Editing a minibinder against a phage transcriptional activator

The target is a transcriptional activator from unclassified Caudoviricetes, or possibly one domain of it.

Target sequence: MSRPKYLWHDYVKKSIMCSFGCDMAQAQGAAQKAKFDEAVKNVLEKTESQYRGKERLAMIDLVYRKRRYNIPGAAVQLHISEGTARDWNREFVYAVAEEMGYL

Starting minibinder: SEEEEELAEFVGFGVDIFLKLASRSPGMSVDEIMDEALDLTAAEIRKEGSEEEAEDFIKIIGAAMILAIQFLAEAEED

All structures and outcomes here are computed predictions, and none has been checked by experiment.

What happens when the binder's first helix takes E9D and A22G? Glu9 lies against the target's Gly29 and Ala30 and hydrogen-bonds to the backbone of its Ala30 and Ala31, while Ala22 makes a backbone hydrogen bond to target Arg3. The candidate ranks worse than the start. Asp9 keeps the hydrogen bonds but no longer rests on Ala30, and Gly22 loses Arg3, perhaps because glycine loosens the helix.

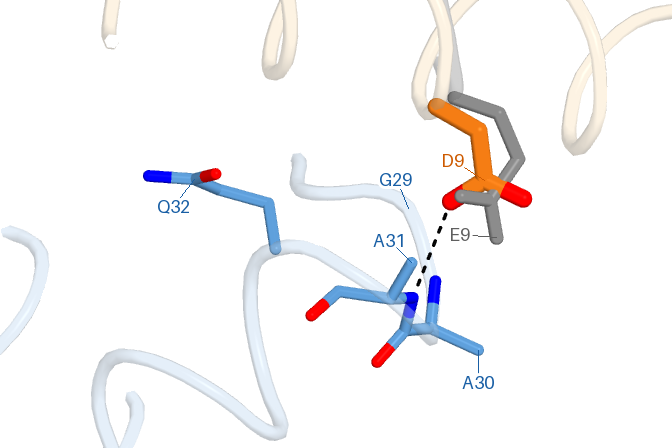
E9D beside target Gly29, Ala30 and Ala31, with the old side chain gray, the new one orange and the target blue. Here and below, any dashes link polar atoms that lie close in one sampled model; the discussion ignores those that don't recur across predictions.

How do G49A and E76A fare? Neither Gly49, in a loop, nor Glu76, in the third helix, has a steady partner on the target. The predicted effect is strongly negative, and the binder cannot be placed reliably. The contacts do not explain this, though the loop may need glycine's flexibility.

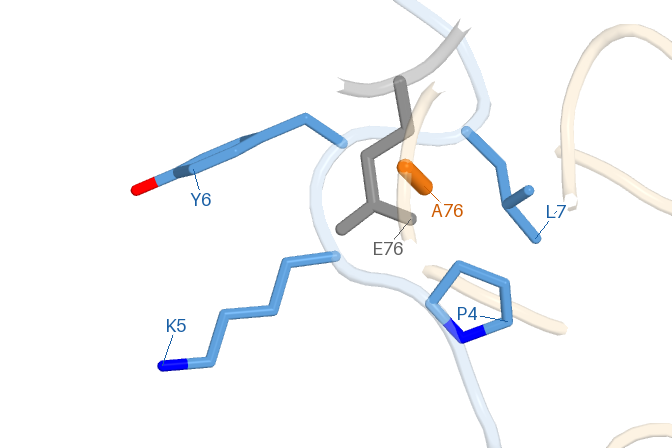
E76A in an overlay with target Pro4, Lys5, Tyr6 and Leu7.

What about A22S with E76Q? These replace the alanine bonded to target Arg3 and the same unengaged glutamate. The candidate scores far below the start, with no dependable binding mode. Serine suits helices less well than alanine, but either edit could be responsible.

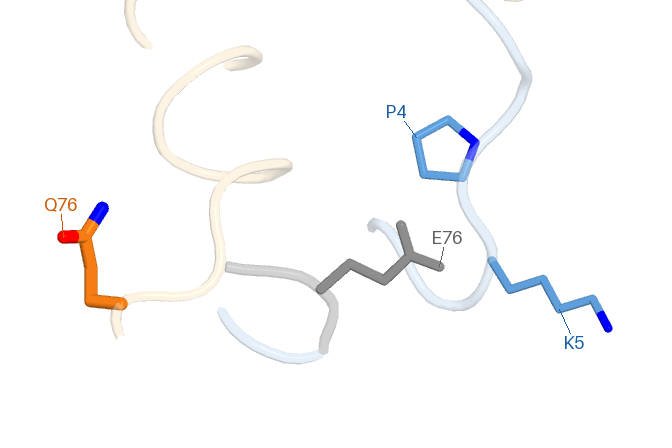
E76Q in an overlay with target Pro4 and Lys5.

What do A73Y and D78E do at the binder's C-terminal end? Ala73 grazes the target's Pro4 and Leu7, and Asp78 makes no lasting contact. The pair is predicted to be neutral and is not kept. Tyr73 settles against both target residues, so added contact need not improve a design.

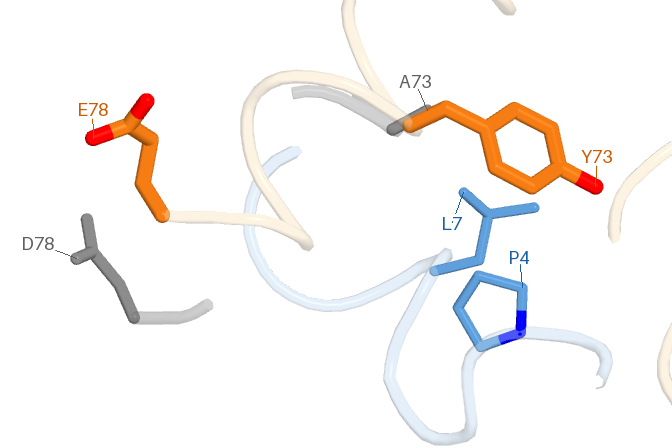
A73Y and D78E, shown with target Pro4 and Leu7.

How does the binder respond to S23Q and D31L? Ser23, late in the first helix, hydrogen-bonds to the backbone of target Gly101 and touches the neighboring Tyr102 and Leu103. Asp31, in the second helix, brushes target Met1. The candidate ranks far worse, and no convincing complex emerges. Glutamine may be too long for serine's place, or losing the aspartate may matter.

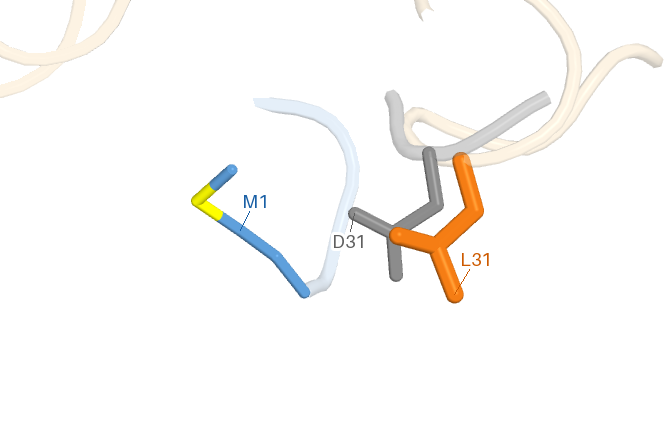
D31L in an overlay with target Met1.

And S23N with A68M? Ser23 has the contacts just described, while Ala68, in the third helix, has no steady ones. This candidate scores above the start and becomes the best design so far. Asn23 keeps all of serine's partners and Met68 gains none, so the contacts leave the improvement unexplained.

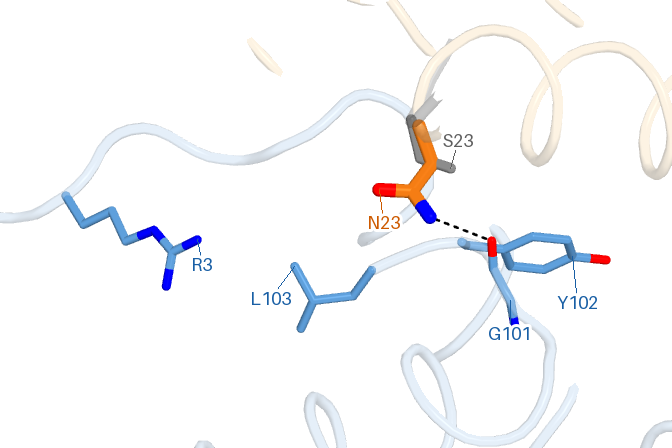
S23N among target Arg3, Gly101, Tyr102 and Leu103.

What comes of adding L19F and L72A? Leu19, in the first helix, sits among the target's Leu7, Trp8, Tyr11 and Tyr102, and Leu72, in the third, leans on that same Tyr11. The predicted effect is positive, and both edits are carried forward. Phe19 meets the same cluster, where an aromatic ring plausibly fits better. Ala72 only skims the target, perhaps making room for binder Met68, which now reaches Tyr11. Binder Glu76 loses a contact it had picked up with target Tyr6.

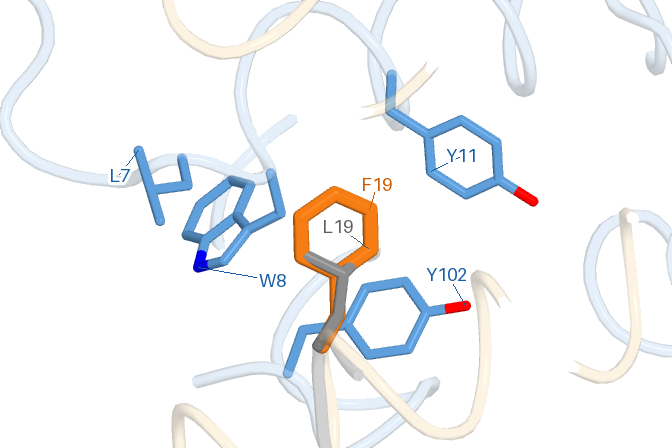
L19F among target Leu7, Trp8, Tyr11 and Tyr102.

What if the first helix takes A8S and F18N? Ala8 shares a backbone-to-backbone hydrogen bond with target Gly29, and Phe18 rests on target Leu7. The pair is predicted to be strongly deleterious, leaving the binder's position uncertain. A polar asparagine is probably a poor partner for leucine, though the serine may contribute.

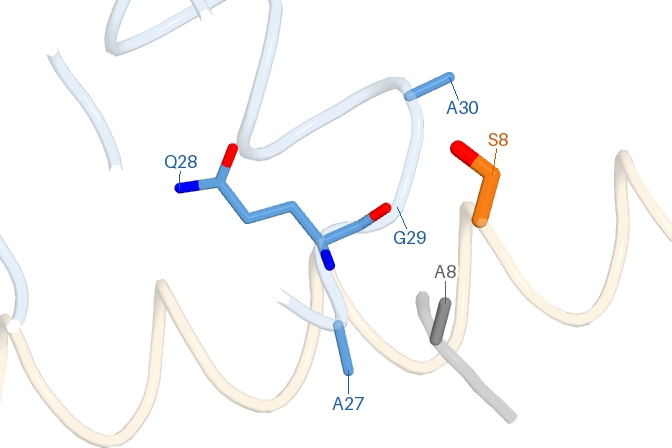
A8S in an overlay with target Ala27 through Ala30.

How do A8V, F19M, E76K and D78I work together? Ala8 bonds to target Gly29, Phe19 fills the aromatic cluster, Glu76 grazes target Pro4, and Asp78 has no steady partner. The candidate scores below the best design so far. Val8 touches target Ala27 instead, Met19 keeps the cluster, and Lys76 and Ile78 stay unengaged. Losing the ring or the Gly29 bond may outweigh the backbone bonds that binder Ala22 and Pro26 regain with target Arg3.

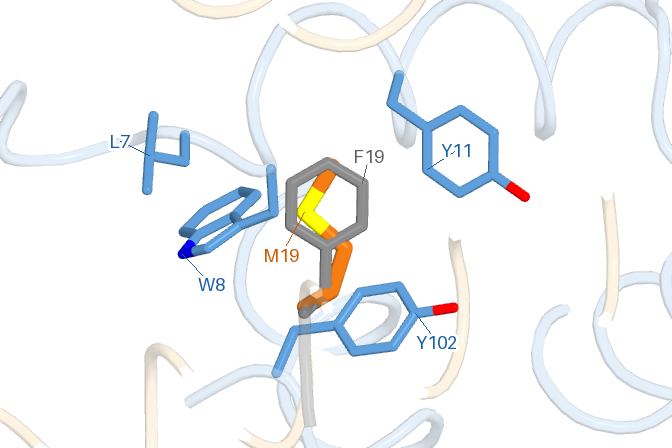
F19M among target Leu7, Trp8, Tyr11 and Tyr102.

What is the effect of V15M, S25N, E51P and E76A? Val15, in the first helix, touches target Tyr11, and Glu76 brushes target Pro4. Ser25, in the first loop, and Glu51, early in the third helix, have no steady contacts at this stage. The candidate is predicted to bind more tightly, and all four edits stay.

Met15 keeps Tyr11, and Ala76 lightly meets target Pro4, Lys5 and Tyr6. Target Arg3 gains backbone hydrogen bonds with binder Ala22, Asn25 and Met28, plus contact with Val30. That network may explain the gain, or Pro51 may steady the start of its helix without touching the target. Since E76A is tolerated here, G49A looks the likelier cause of their earlier joint setback.

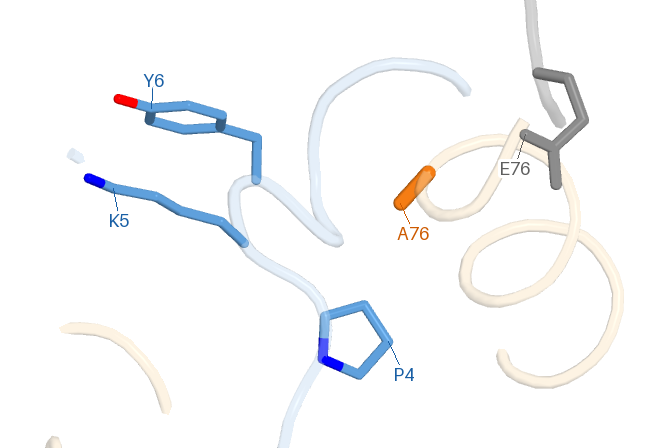
E76A in an overlay with target Pro4, Lys5 and Tyr6.

Where do I33L and F71L lead? Ile33, in the second helix, just reaches target Arg3, and Phe71, in the third, makes no lasting contact. The candidate ranks better, so both edits are kept. Leu33 now lies against Arg3, while binder Val30 gains target Leu7 and binder Ala76 settles on target Pro4. Leu71 stays off the interface, so repacking within the binder may be helping it fit.

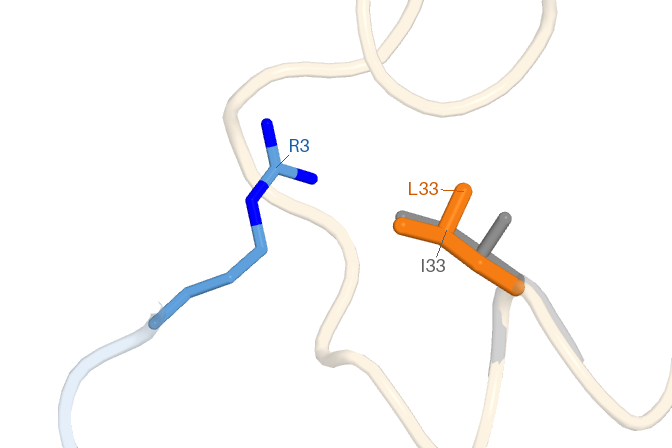
I33L beside target Arg3.

What follows from F19A and K20D? Phe19 occupies the aromatic cluster, and Lys20 touches target Tyr102 while sitting near the like-charged target Lys35. The predicted effect is strongly negative, with no trustworthy arrangement of the two chains. Aspartate should relieve the repulsion, but any benefit is probably swamped by losing the ring and lysine's long side chain.

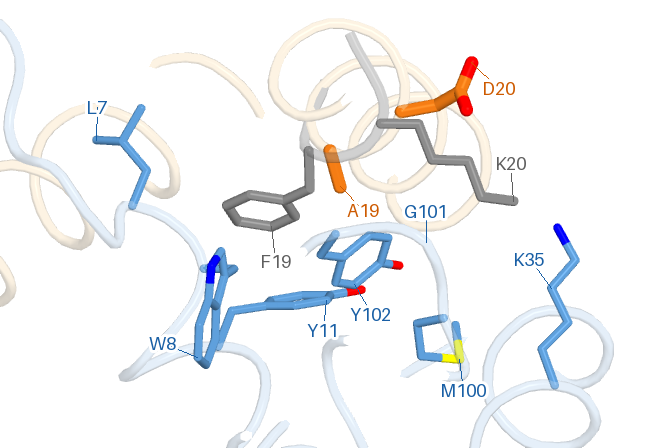
F19A and K20D in an overlay with target Leu7, Trp8, Tyr11, Lys35 and Tyr102.

How about E9A and F19L? Glu9 hydrogen-bonds to the backbone of target Ala30 and Ala31, and Phe19 sits in the cluster that originally held leucine. The candidate is predicted to bind more weakly. Leu19 keeps the same neighbors, while Ala9 loses the bonds and merely grazes target Gly29. Both the missing carboxylate and the smaller side chain at position 19 could contribute.

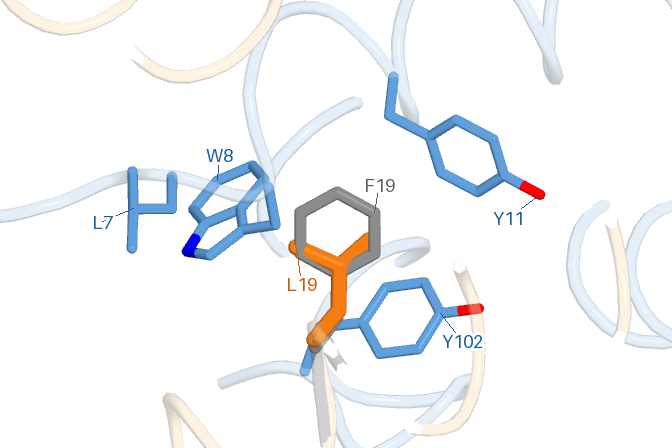
F19L among target Leu7, Trp8, Tyr11 and Tyr102.

What do A8Q and D16E bring? Ala8 now only skims target Gln28 and Gly29. Asp16, midway along the first helix, touches the target's Gln32, forms a salt bridge with its Lys35, and both touches and hydrogen-bonds to its Tyr102. The candidate scores far below the best design so far and has no reliable placement. Glutamate preserves the charge, so reach may be what matters, although glutamine could also crowd position 8.

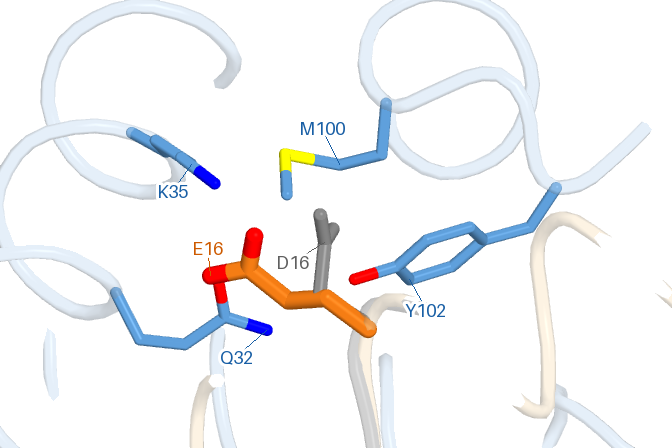
D16E in an overlay with target Gln32, Lys35 and Tyr102.

What happens with P26G, V30A, M68L and A76K? Pro26, in the first loop, brushes the target's Arg3, Val30 touches its Arg3 and Leu7, Met68 its Tyr11, and Ala76 its Pro4. The set is predicted to be deleterious. These contacts all go, leaving Leu68 grazing target Gln26, and the backbone bonds from binder Ala22, Asn25 and Met28 to Arg3 vanish too. A more flexible, less supported loop is one plausible cause.

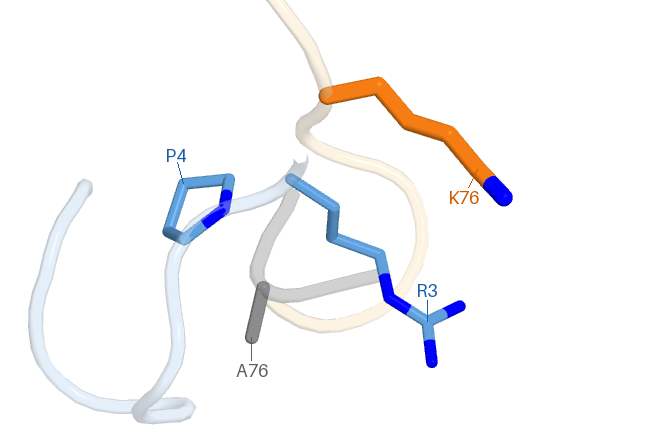
A76K in an overlay with target Arg3 and Pro4.

How does F18N fare alongside E77Q? Phe18 rests on target Leu7, and Glu77, at the end of the third helix, on target Pro4. The candidate ranks far worse. Asn18 loses Leu7 and Gln77 only brushes target Arg3, though binder Ala8 gains target Gln28. Both candidates carrying F18N fall sharply, suggesting that the phenylalanine supports the interface, the binder's fold or both.

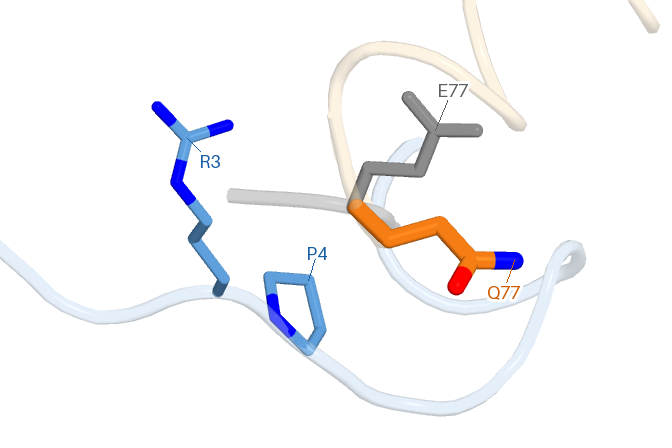
E77Q beside target Arg3 and Pro4.

What about M15K with M68L? Both methionines lie against target Tyr11. The pair is predicted to be strongly deleterious, and the binding mode becomes uncertain. Placing a charge in this hydrophobic patch is a likely cost, and Leu68 may again fall short of the tyrosine.

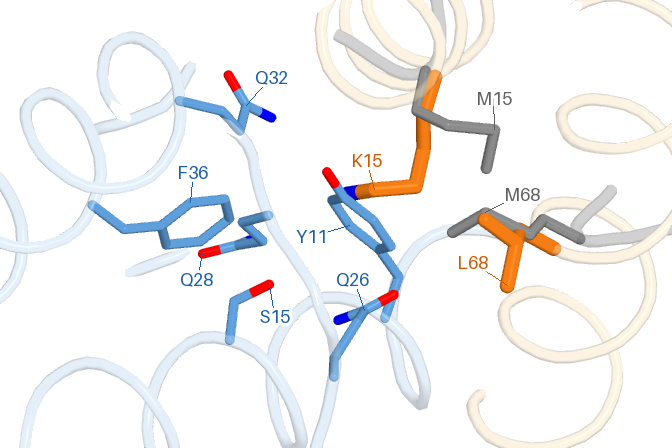
M15K and M68L in an overlay with target Tyr11, Gln26, Gln32 and Phe36.

How do P26K and E77N compare with the best design so far? Pro26 grazes target Arg3, and Glu77 rests on target Pro4. The candidate ranks about the same and is not adopted. Lys26 makes a backbone bond to Arg3, but Asn77 eases away from Pro4 and binder Leu33 no longer lies against Arg3. The gains and losses may cancel.

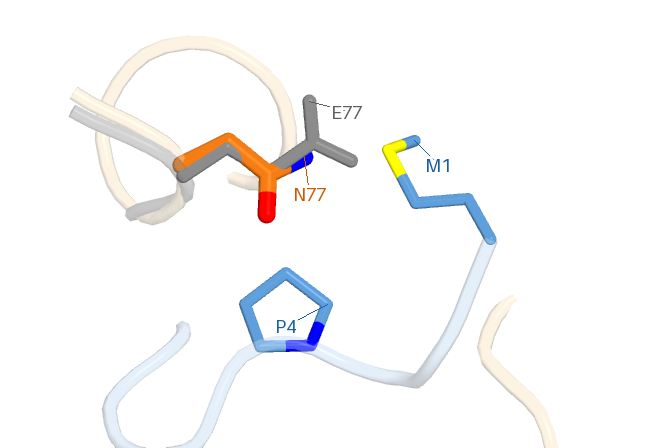
E77N beside target Met1 and Pro4.

And F19Y with E77N? Phe19 sits among the target's Leu7, Trp8, Tyr11 and Tyr102, and Glu77 meets its Pro4. The predicted effect is negative. Both new residues keep those partners, though binder Leu33 again loses its hold on target Arg3. Because E77N was part of a neutral pair, suspicion falls on tyrosine's hydroxyl, which may be costly to bury.

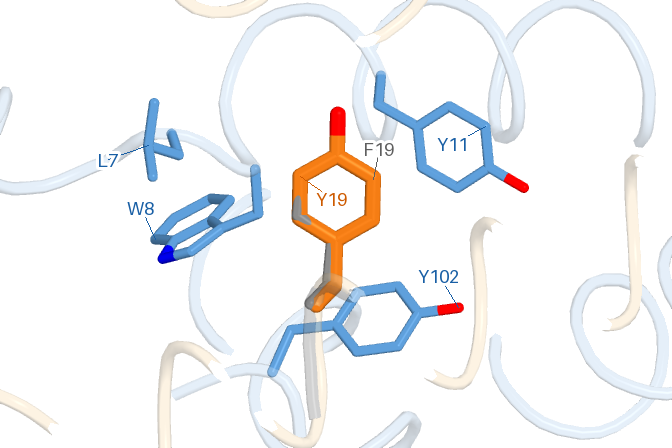
F19Y among target Leu7, Trp8, Tyr11 and Tyr102.

The best design overall carries V15M, L19F, S23N, S25N, I33L, E51P, A68M, F71L, L72A and E76A. It ranks far better than the start, and its interface is predicted with confidence.

Final sequence: SEEEEELAEFVGFGMDIFFKLANRNPGMSVDELMDEALDLTAAEIRKEGSPEEAEDFIKIIGAAMILMIQLAAEAAED

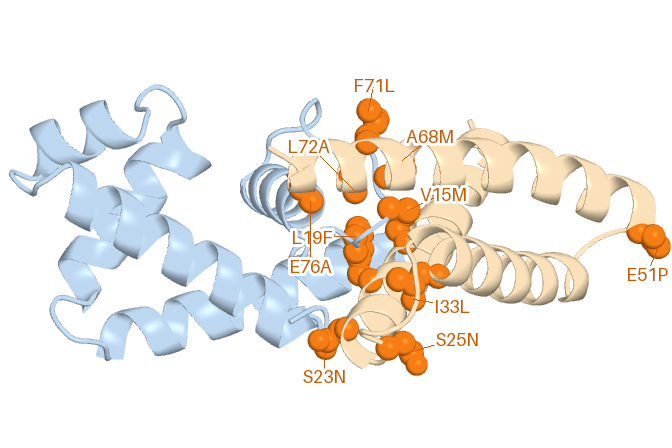
The whole final complex, with the target pale blue, the binder pale orange and side chains that differ from the start as orange spheres.

What does this target want from a binder? Edits always came in groups, so preferences at single positions are inferences. The predictions favor a hydrophobic center: phenylalanine at binder position 19 among the target's Leu7, Trp8, Tyr11 and Tyr102, another at 18 against Leu7, and methionines at 15 and 68 against Tyr11, with a small residue at 72.

Around that center, they favor polar side chains of the appropriate length: Asp16 for target Lys35 and Tyr102, Glu9 for the backbone of target Ala30 and Ala31, and Asn23 for the backbone of target Gly101. Target Arg3 is best held by backbone hydrogen bonds from binder positions 22, 25 and 28, backed by Val30 and Leu33. At the binder's tail, Ala75 meets target Asp10, while Ala76 and Glu77 meet target Pro4.

The predictions disfavor candidates that put asparagine at 18 or lysine at 15, replace Phe19, lengthen Asp16, shorten Glu9 or enlarge Ala8. They also argue for keeping Ala22 and Val30, which help hold target Arg3, and for caution with the binder's loop residue Gly49, even though it makes no steady contact with the target.